# Minibinder variants against a DUF7704 domain-containing protein

The target was a DUF7704 domain-containing protein from Sordariomycetes.

Target sequence: MTSQLPAFPRFVFTIAEPISLISGTIGAVVLPRYFITAQTPTPILSFPEQSLLVAQQLGNMYFLAFLLGLFVLHSTTEIKVVRSYLWALWLADIGHMAVTCRVLGWEESVNILRWNEMTWGNLGATGFLFAVRSLYFLGAFGRDGEDEEDKRGRKKTRAKKEL

Starting binder sequence: SHQALEELEDLFVQAHEIAYIARNGLLSPEETKKLVIDLYKRAEEHEKEHPALAFFTGFIKFYLIRIYRALN

Here is the predicted structure of the unmutated complex.
Amino acid sequence: MTSQLPAFPRFVFTIAEPISLISGTIGAVVLPRYFITAQTPTPILSFPEQSLLVAQQLGNMYFLAFLLGLFVLHSTTEIKVVRSYLWALWLADIGHMAVTCRVLGWEESVNILRWNEMTWGNLGATGFLFAVRSLYFLGAFGRDGEDEEDKRGRKKTRAKKEL
Amino acid sequence: SHQALEELEDLFVQAHEIAYIARNGLLSPEETKKLVIDLYKRAEEHEKEHPALAFFTGFIKFYLIRIYRALN
């Protein structure tokens, strides 16, 4: 059902992204105090119940995104639906990275060598997914609805005609 | 159980605090190494009591080793 995407984006969005979303779900829902304090290098002193609630509700939204990704990418053959879903995620990636960078500040945001695992999730994984989505929309991975065998078959047919 | 997960979370929270102390030199390297060793022992005790969570306590131990090496 997802064979209409080029091979590399298909792997990224059907395997790598769901793994990252489940990781975020576990972090925010199961370990909410760690999820909160690790958002920046500076620890926080306390964890009001309201902050735990917000973190766990965000974790539930990561789980929703995981489920929507599975259902959309595996249950439809309509490329317009798939592209619309990816476009929404593209916009969400910008928002996710923007608020993270605002809170971290410039120096922490660009110092990749000092990133903790939470920053790798917020900026590293999100940035990678944003880049793959962007390159997909620019056509860098080829056309939708084709695989390498179909492309090779057309090239062979064209080459035979020209001989 | 809930208590096992709460204790695991506390190990993660304290590892993050020690990383901050080490990064900013808030304690001497020797004092910071003592904190690392003490938390590492707690992680090992938790791992023995809750082997189903060994992936997570293993992660904490690895993180603490990295902090310790950076203090040398």
């Amino acid at each position: 059902m997802t064979s209409q995407l080029p091979a590399f984006p298909r792997f990224v969005f059907t395997i790598a992204e769901p793994i990252s979303l489940i990781s975020g779900t576990i972090g925010a829902v199961v370990l909410p105090r760690y999820f909160i304090t690790a958002q920046t290098p500076t620890p926080i002193l306390s964890f009001p119940e309201q902050s735990l609630l917000v973190a766990q509700q965000l974790g539930n939204m990561y789980f929703l995104a995981f489920l929507l990704g599975l259902f959309v990418l595996h249950s439809t053959t309509e490329i317009k639906v798939v592209r619309s879903y990816l476009w929404a995620l593209w916009l969400a990636d910008i928002g996710h990275m923007a608020v993270t960078c605002r809170v971290l500040g410039w120096e922490e945001s660009v110092n990749i060598l000092r990133w903790n695992e939470m920053t790798w999730g917020n900026l590293g994984a999100t940035g990678f997914l944003f880049a793959v989505r962007s390159l997909y929309f620019l056509g860098a991975f080829g056309r939708d609805g084709e695989d390498e065998e179909d492309k090779r078959g057309r090239k062979k047919t064209r080459a035979k005609k020209e001989l | 159980s809930h208590q096992a997960l709460e204790e695991l979370e506390d190990l993660f929270v304290q590892a993050h605090e020690i990383a901050y102390i080490a990064r900013n030199g808030l304690l001497s390297p020797e004092e910071t190494k003592k904190l690392v060793i003490d938390l590492y022992k707690r992680a090992e005790e938790h791992e023995k009591e809750h082997p189903a969570l060994a992936f997570f306590t293993g992660f904490i131990k690895f993180y603490l080793i990295r902090i310790y090496r950076a203090l040398n």

All structures were computed rather than measured, so every effect on binding should be read as a prediction.

## Around target P43 and V30

Predicted affinity after F12I, Y20F and F59N stood below that of the starting design, which remained the template. Binder F12 had rested against target L31 and Y34, Y20 against target T42 and P43, and F59 against target E117. The mutant could not be placed reliably on the target, and the loss could not be assigned to any one swap.

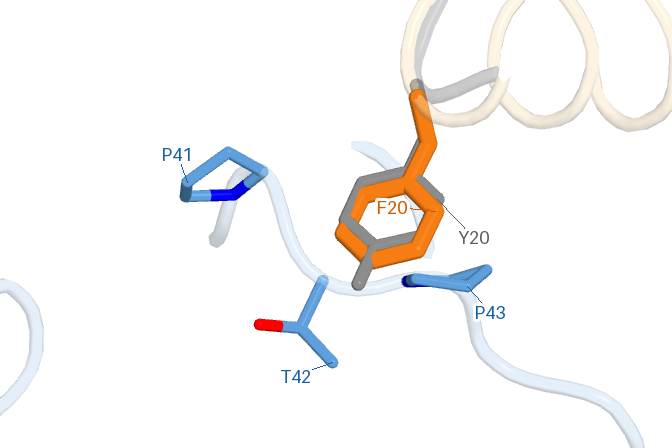
Y20F near target P41, T42 and P43, with the old side chain gray, the new one orange and target residues blue. Throughout, dashed lines are the polar contacts of just the one model drawn; the discussion ignores those that don't recur across predictions.

With L5Y, the binder was predicted to grip the target about as well as before. Leucine and tyrosine at this helix 1 position both lay against target V30. Binder F56 gained a contact with target I26, but the larger ring brought no evident advantage and was not kept.

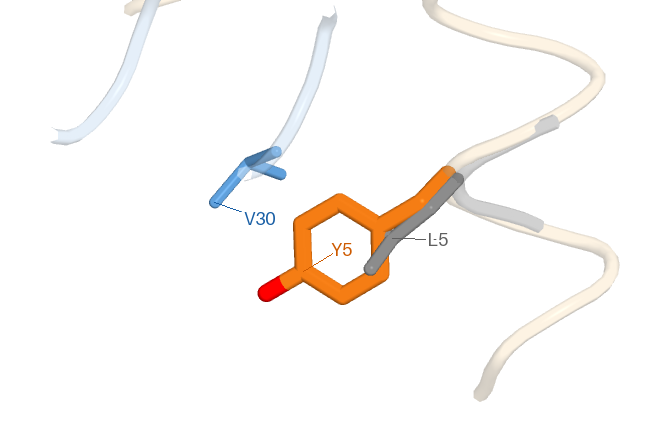
L5Y beside target V30.

## Around target E117, Y34 and R114

The prediction for A15K was that binding went up sharply. Alanine at this helix 1 position had made no lasting contact, whereas lysine formed a salt bridge with target E117. The long, positive side chain probably supplied a charge partner that outweighed the lost contact between binder F12 and target L31. This mutant became the template.

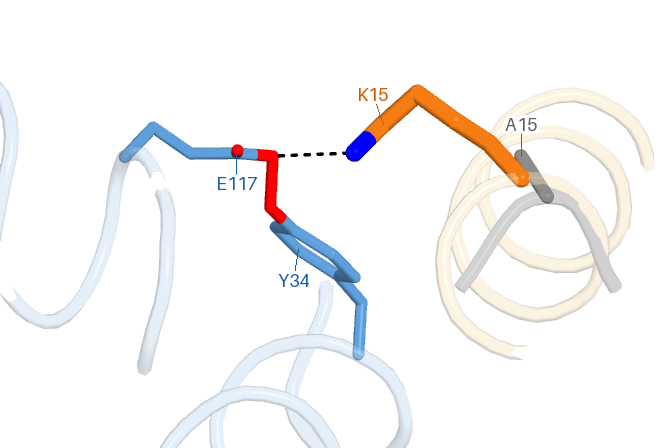
A15K with target Y34 and E117.

Y63K, in helix 3 of the binder, strengthened predicted binding. Tyrosine had no stable partner on the target, and lysine only grazed target E117. Opposite charges attract without close packing, so extra positive charge near that glutamate may explain the gain. The swap was carried forward.

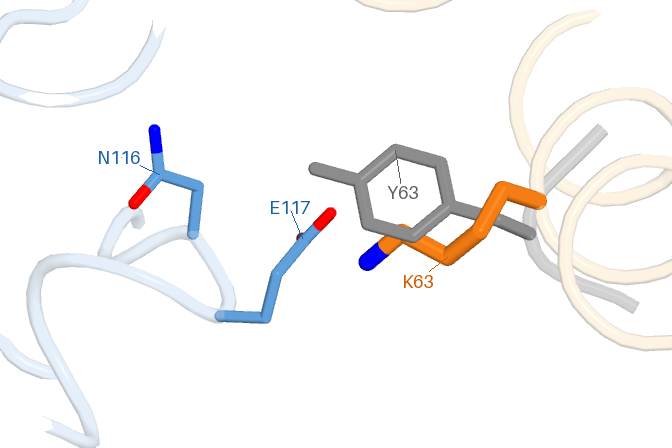
Y63K with target N116 and E117.

Modelled affinity after F12E fell below that of the template. Glutamate lay against target Y34, as phenylalanine had, so the contacts alone did not explain the drop. A carboxylate is costly to shield from water and probably suited this aromatic neighbour less well. F12 was retained.

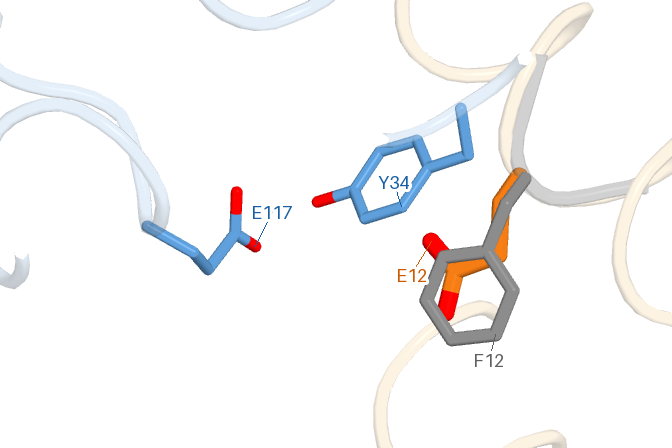
F12E with target Y34 and E117.

With R23S, the binder was expected to hold the target less firmly. The helix 1 arginine had formed a salt bridge with target E108 and leaned on target R114 despite their like charges; serine reached neither. Elsewhere, binder V13 lost target R33, while binder E17 and Y20 gained target L45 and P41, respectively. These shifts left it unclear whether the missing salt bridge mattered, and the template was unchanged.

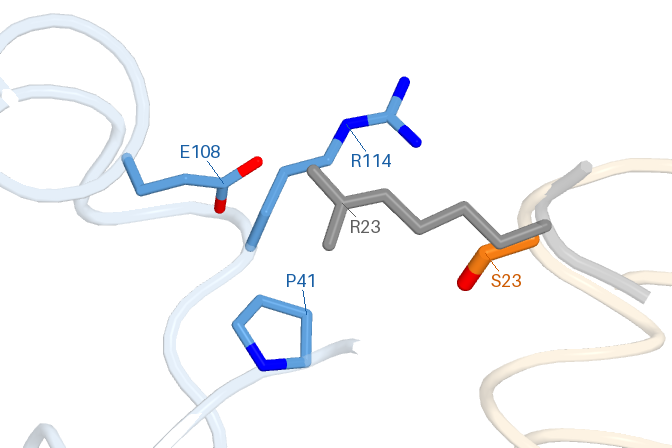
R23S with target P41, E108 and R114.

For E6W, F12M and K63E together, computed binding was down. Binder W6 rested on target R33, which glutamate had only brushed, and M12 touched target L31 as well as Y34. Binder K15 gained a hydrogen bond to target Y34, but D10 lost its salt bridge to target R33, and position 63 lost its light contact with target E117. Repulsion between binder E63 and that glutamate was plausible, although no swap was isolated. The set was dropped.

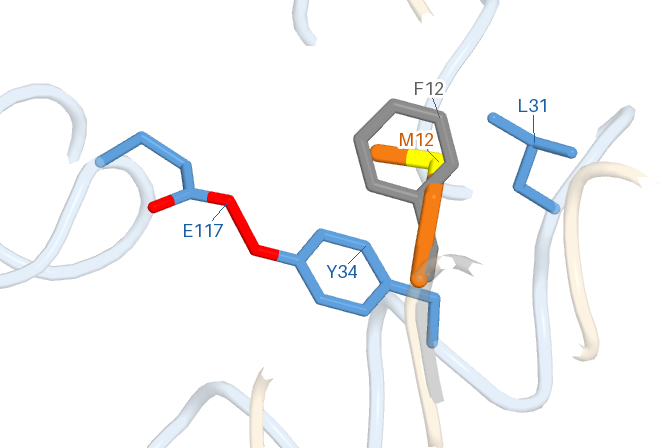
F12M with target L31, Y34 and E117.

F59K, in helix 3, left predicted binding essentially as it was. Lysine replaced the ring's packing against target E117 with a salt bridge. Meanwhile, binder K15 lost its own bridge to that residue and hydrogen-bonded to target Y34. One lysine appeared to have displaced the other without net benefit, and F59 stayed.

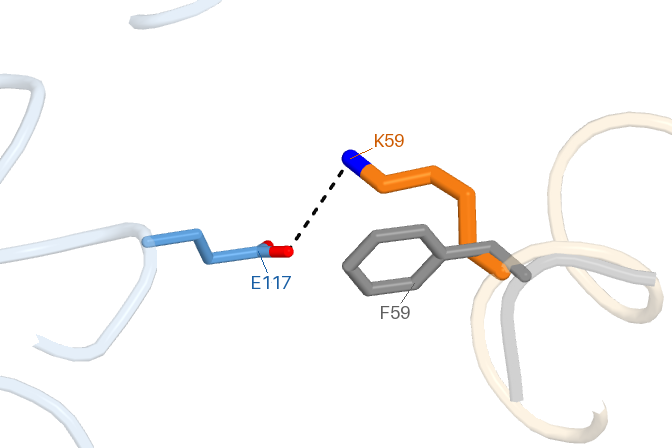
F59K beside target E117.

## The target stretch from L31 to F47

Predicted affinity after D10F, F12V and H16Q stood far below that of the template. Binder D10 had paired with target R33, and F12 had rested on target Y34. Binder H16 had hydrogen-bonded to the backbone of target T37 and T40 while nestling among T37, A38, P41 and P43. Modelling gave no trustworthy arrangement for the mutant, so its new contacts were unknown and the swaps' effects inseparable. None was kept.

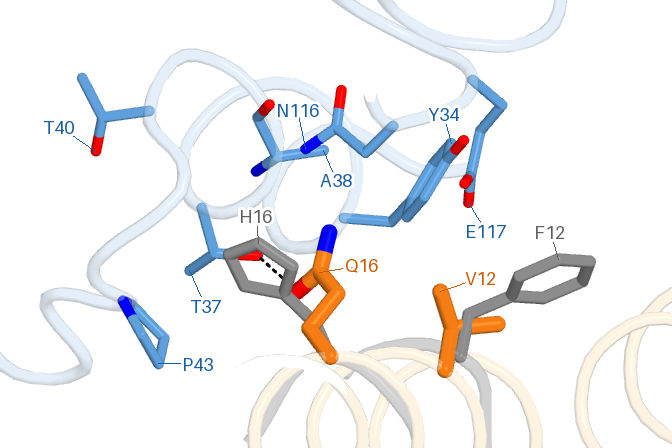
H16Q and F12V with target residues including Y34, T37, A38, T40 and P43.

With E9D, F12M and K34A, the binder was predicted to grip the target better. The shorter D9 preserved glutamate's packing against target L31 and R33, its hydrogen bonds to the backbone of target R33 and Y34, and its salt bridge to R33. Binder M12 took over phenylalanine's contact with target Y34, while binder position 34, in helix 2, made no persistent contact before or after.

Nearby, binder E6 gained a backbone hydrogen bond with target R33, L8 met target L31, and V13 met target T37. Helix 1 may therefore have seated more closely, though no single swap could be credited. All three entered the template.

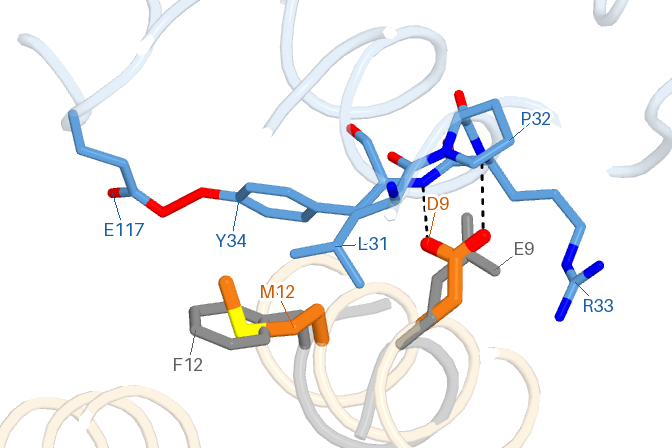
E9D and F12M with target L31, P32, R33, Y34 and E117.

The prediction for H16I was that binding went down. Histidine had hydrogen-bonded to the backbone of target T37, T40 and P41. Isoleucine fitted against target Y34, T37, A38 and P43, but its hydrocarbon side chain could not replace those bonds, a likely cause of the decline. Among other shifts, binder D9 lost its salt bridge to target R33. H16 was retained.

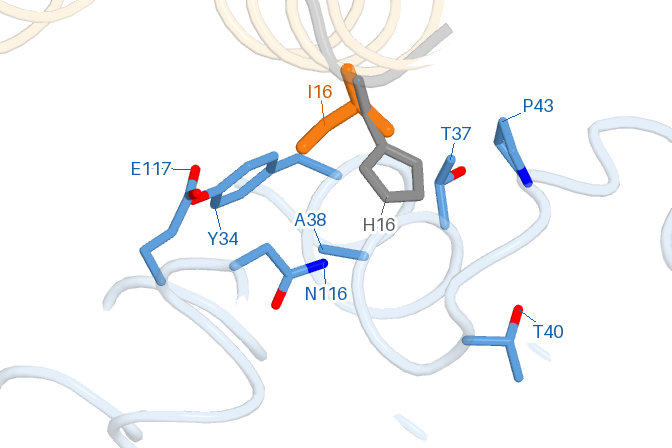
H16I with target residues including Y34, T37, A38, T40 and P43.

V13L in the binder weakened modelled binding. Valine had touched target R33, Y34, T37 and F47, and leucine kept all but Y34. Since both are hydrophobic, the difference probably lay in shape, with compact valine fitting this site better. The swap was set aside.

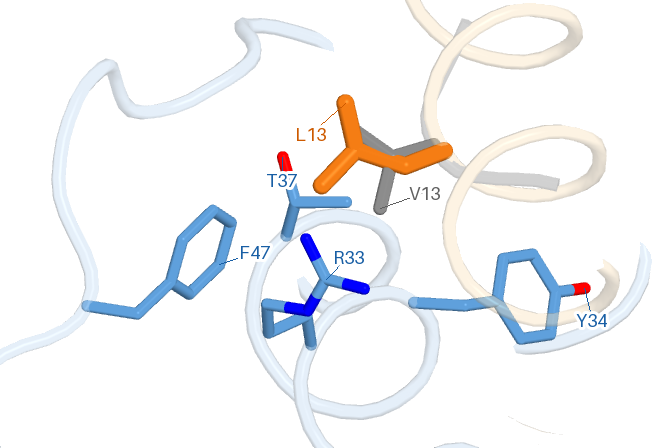
V13L with target R33, Y34, T37 and F47.

Computed affinity after D9H lay far below that of the template. Histidine kept the hydrogen bonds to the backbone of target R33 and Y34 and packed along target L31 to Y34, but lacked the salt bridge to R33. Binder E6 exchanged its backbone hydrogen bond with that arginine for a salt bridge, while binder L8 and V13 lost target L31 and T37, respectively. A bulkier, largely neutral ring may have both removed a useful charge and unsettled the helix. D9 stayed.

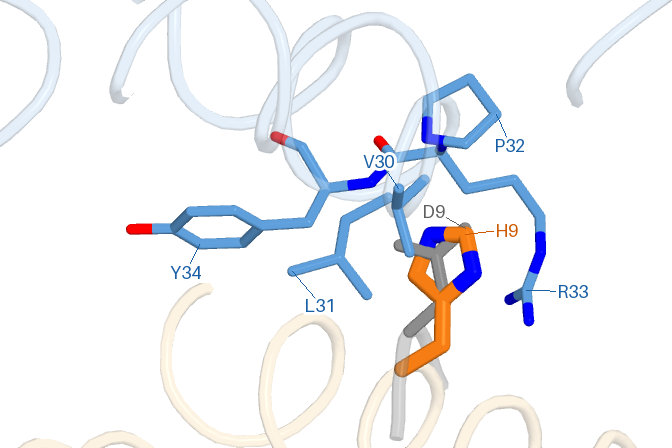
D9H with target V30, L31, P32, R33 and Y34.

With L8Y, the binder's expected grip on the target was about the same. Tyrosine lay against target L31 as leucine had, suggesting that either could supply the nonpolar surface. Binder H16 gained target Y34, whereas binder E6 and D10 lost their bonds to target R33 and binder F56 lost target I26. The template kept leucine.

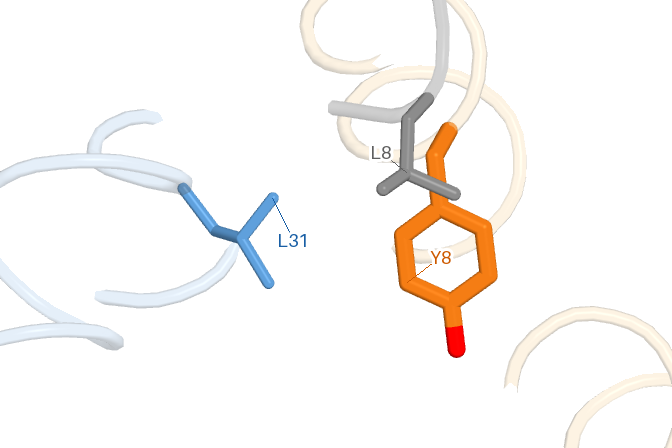
L8Y beside target L31.

For L8K, predicted binding was down steeply. Lysine still touched target L31, and binder E17 gained target L45, so the contacts did not account for the loss. Given that tyrosine was tolerated, the likely penalty was placing a charge against a hydrophobic target residue. The swap was discarded.

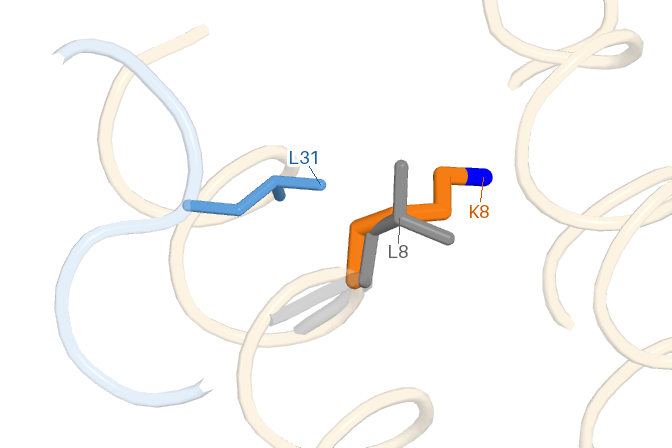
L8K beside target L31.

## Around target E108, R114 and R33

R23I in the binder left computed binding about where it was. Isoleucine made no sustained contact, giving up both the salt bridge to target E108 and the like-charge encounter with target R114. The bridge thus appeared dispensable. Serine's poorer showing, on an earlier template, might have reflected its smaller size or weaker support for the helix. R23 remained.

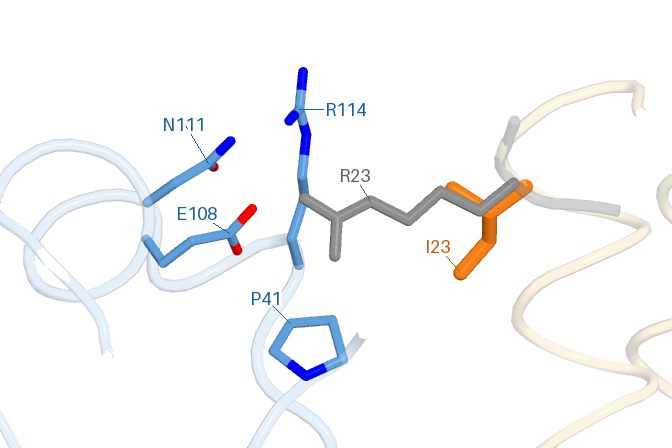
R23I with target P41, E108, N111 and R114.

Predicted affinity after D10Q stood roughly level with that of the template. Glutamine only skimmed target R33, where aspartate had formed a salt bridge, and binder E6 lost its backbone hydrogen bond to the same residue. Binder D9 still paired with that arginine, perhaps making a neighbouring acid redundant. The swap was not adopted.

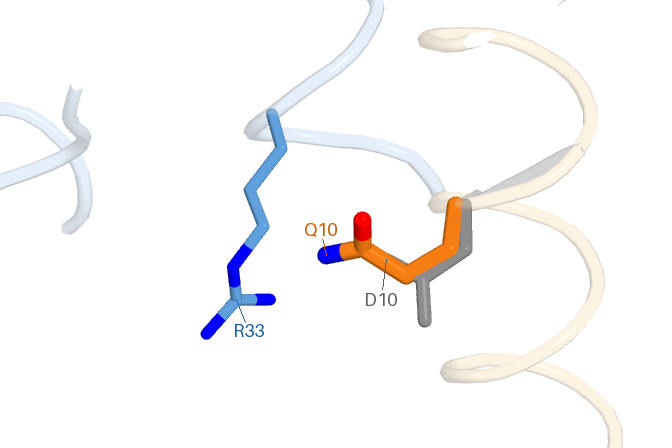
D10Q beside target R33.

## The interface as a whole

The best design carried E9D, F12M, A15K, K34A and Y63K. It was predicted to bind far better than the starting design, and its interface was modelled with confidence.

Final binder sequence: SHQALEELDDLMVQKHEIAYIARNGLLSPEETKALVIDLYKRAEEHEKEHPALAFFTGFIKFKLIRIYRALN

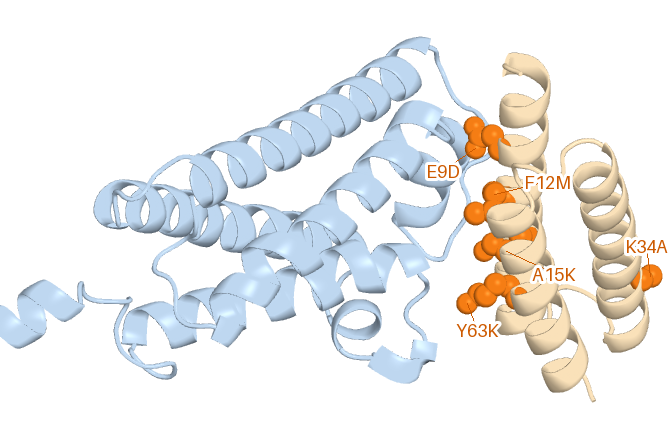
The final complex, with the target pale blue, the binder pale orange and side chains that differ from the start shown as orange spheres.

The predictions favored an interface carried mainly by binder helix 1. Its preferred residues were an acid at position 9 for target R33 and the adjoining backbone, a compact valine at 13, and histidine at 16 to hydrogen-bond with the target backbone from T37 to P41. Uncharged, largely hydrophobic side chains suited position 8 (leucine or tyrosine) against target L31 and position 12 (methionine or phenylalanine) against target Y34. Positive charge was favored near target E117, most strongly from binder K15 and also from K63 in helix 3, although a further lysine at 59 added nothing evident.

Binder positions 5, 10 and 23 tolerated tyrosine, glutamine and isoleucine, respectively, so not every salt bridge needed preserving. The predictions argued against lysine at 8, histidine at 9, glutamate at 12, leucine at 13, isoleucine at 16 and serine at 23, with the heaviest single-swap penalties at positions 8 and 9.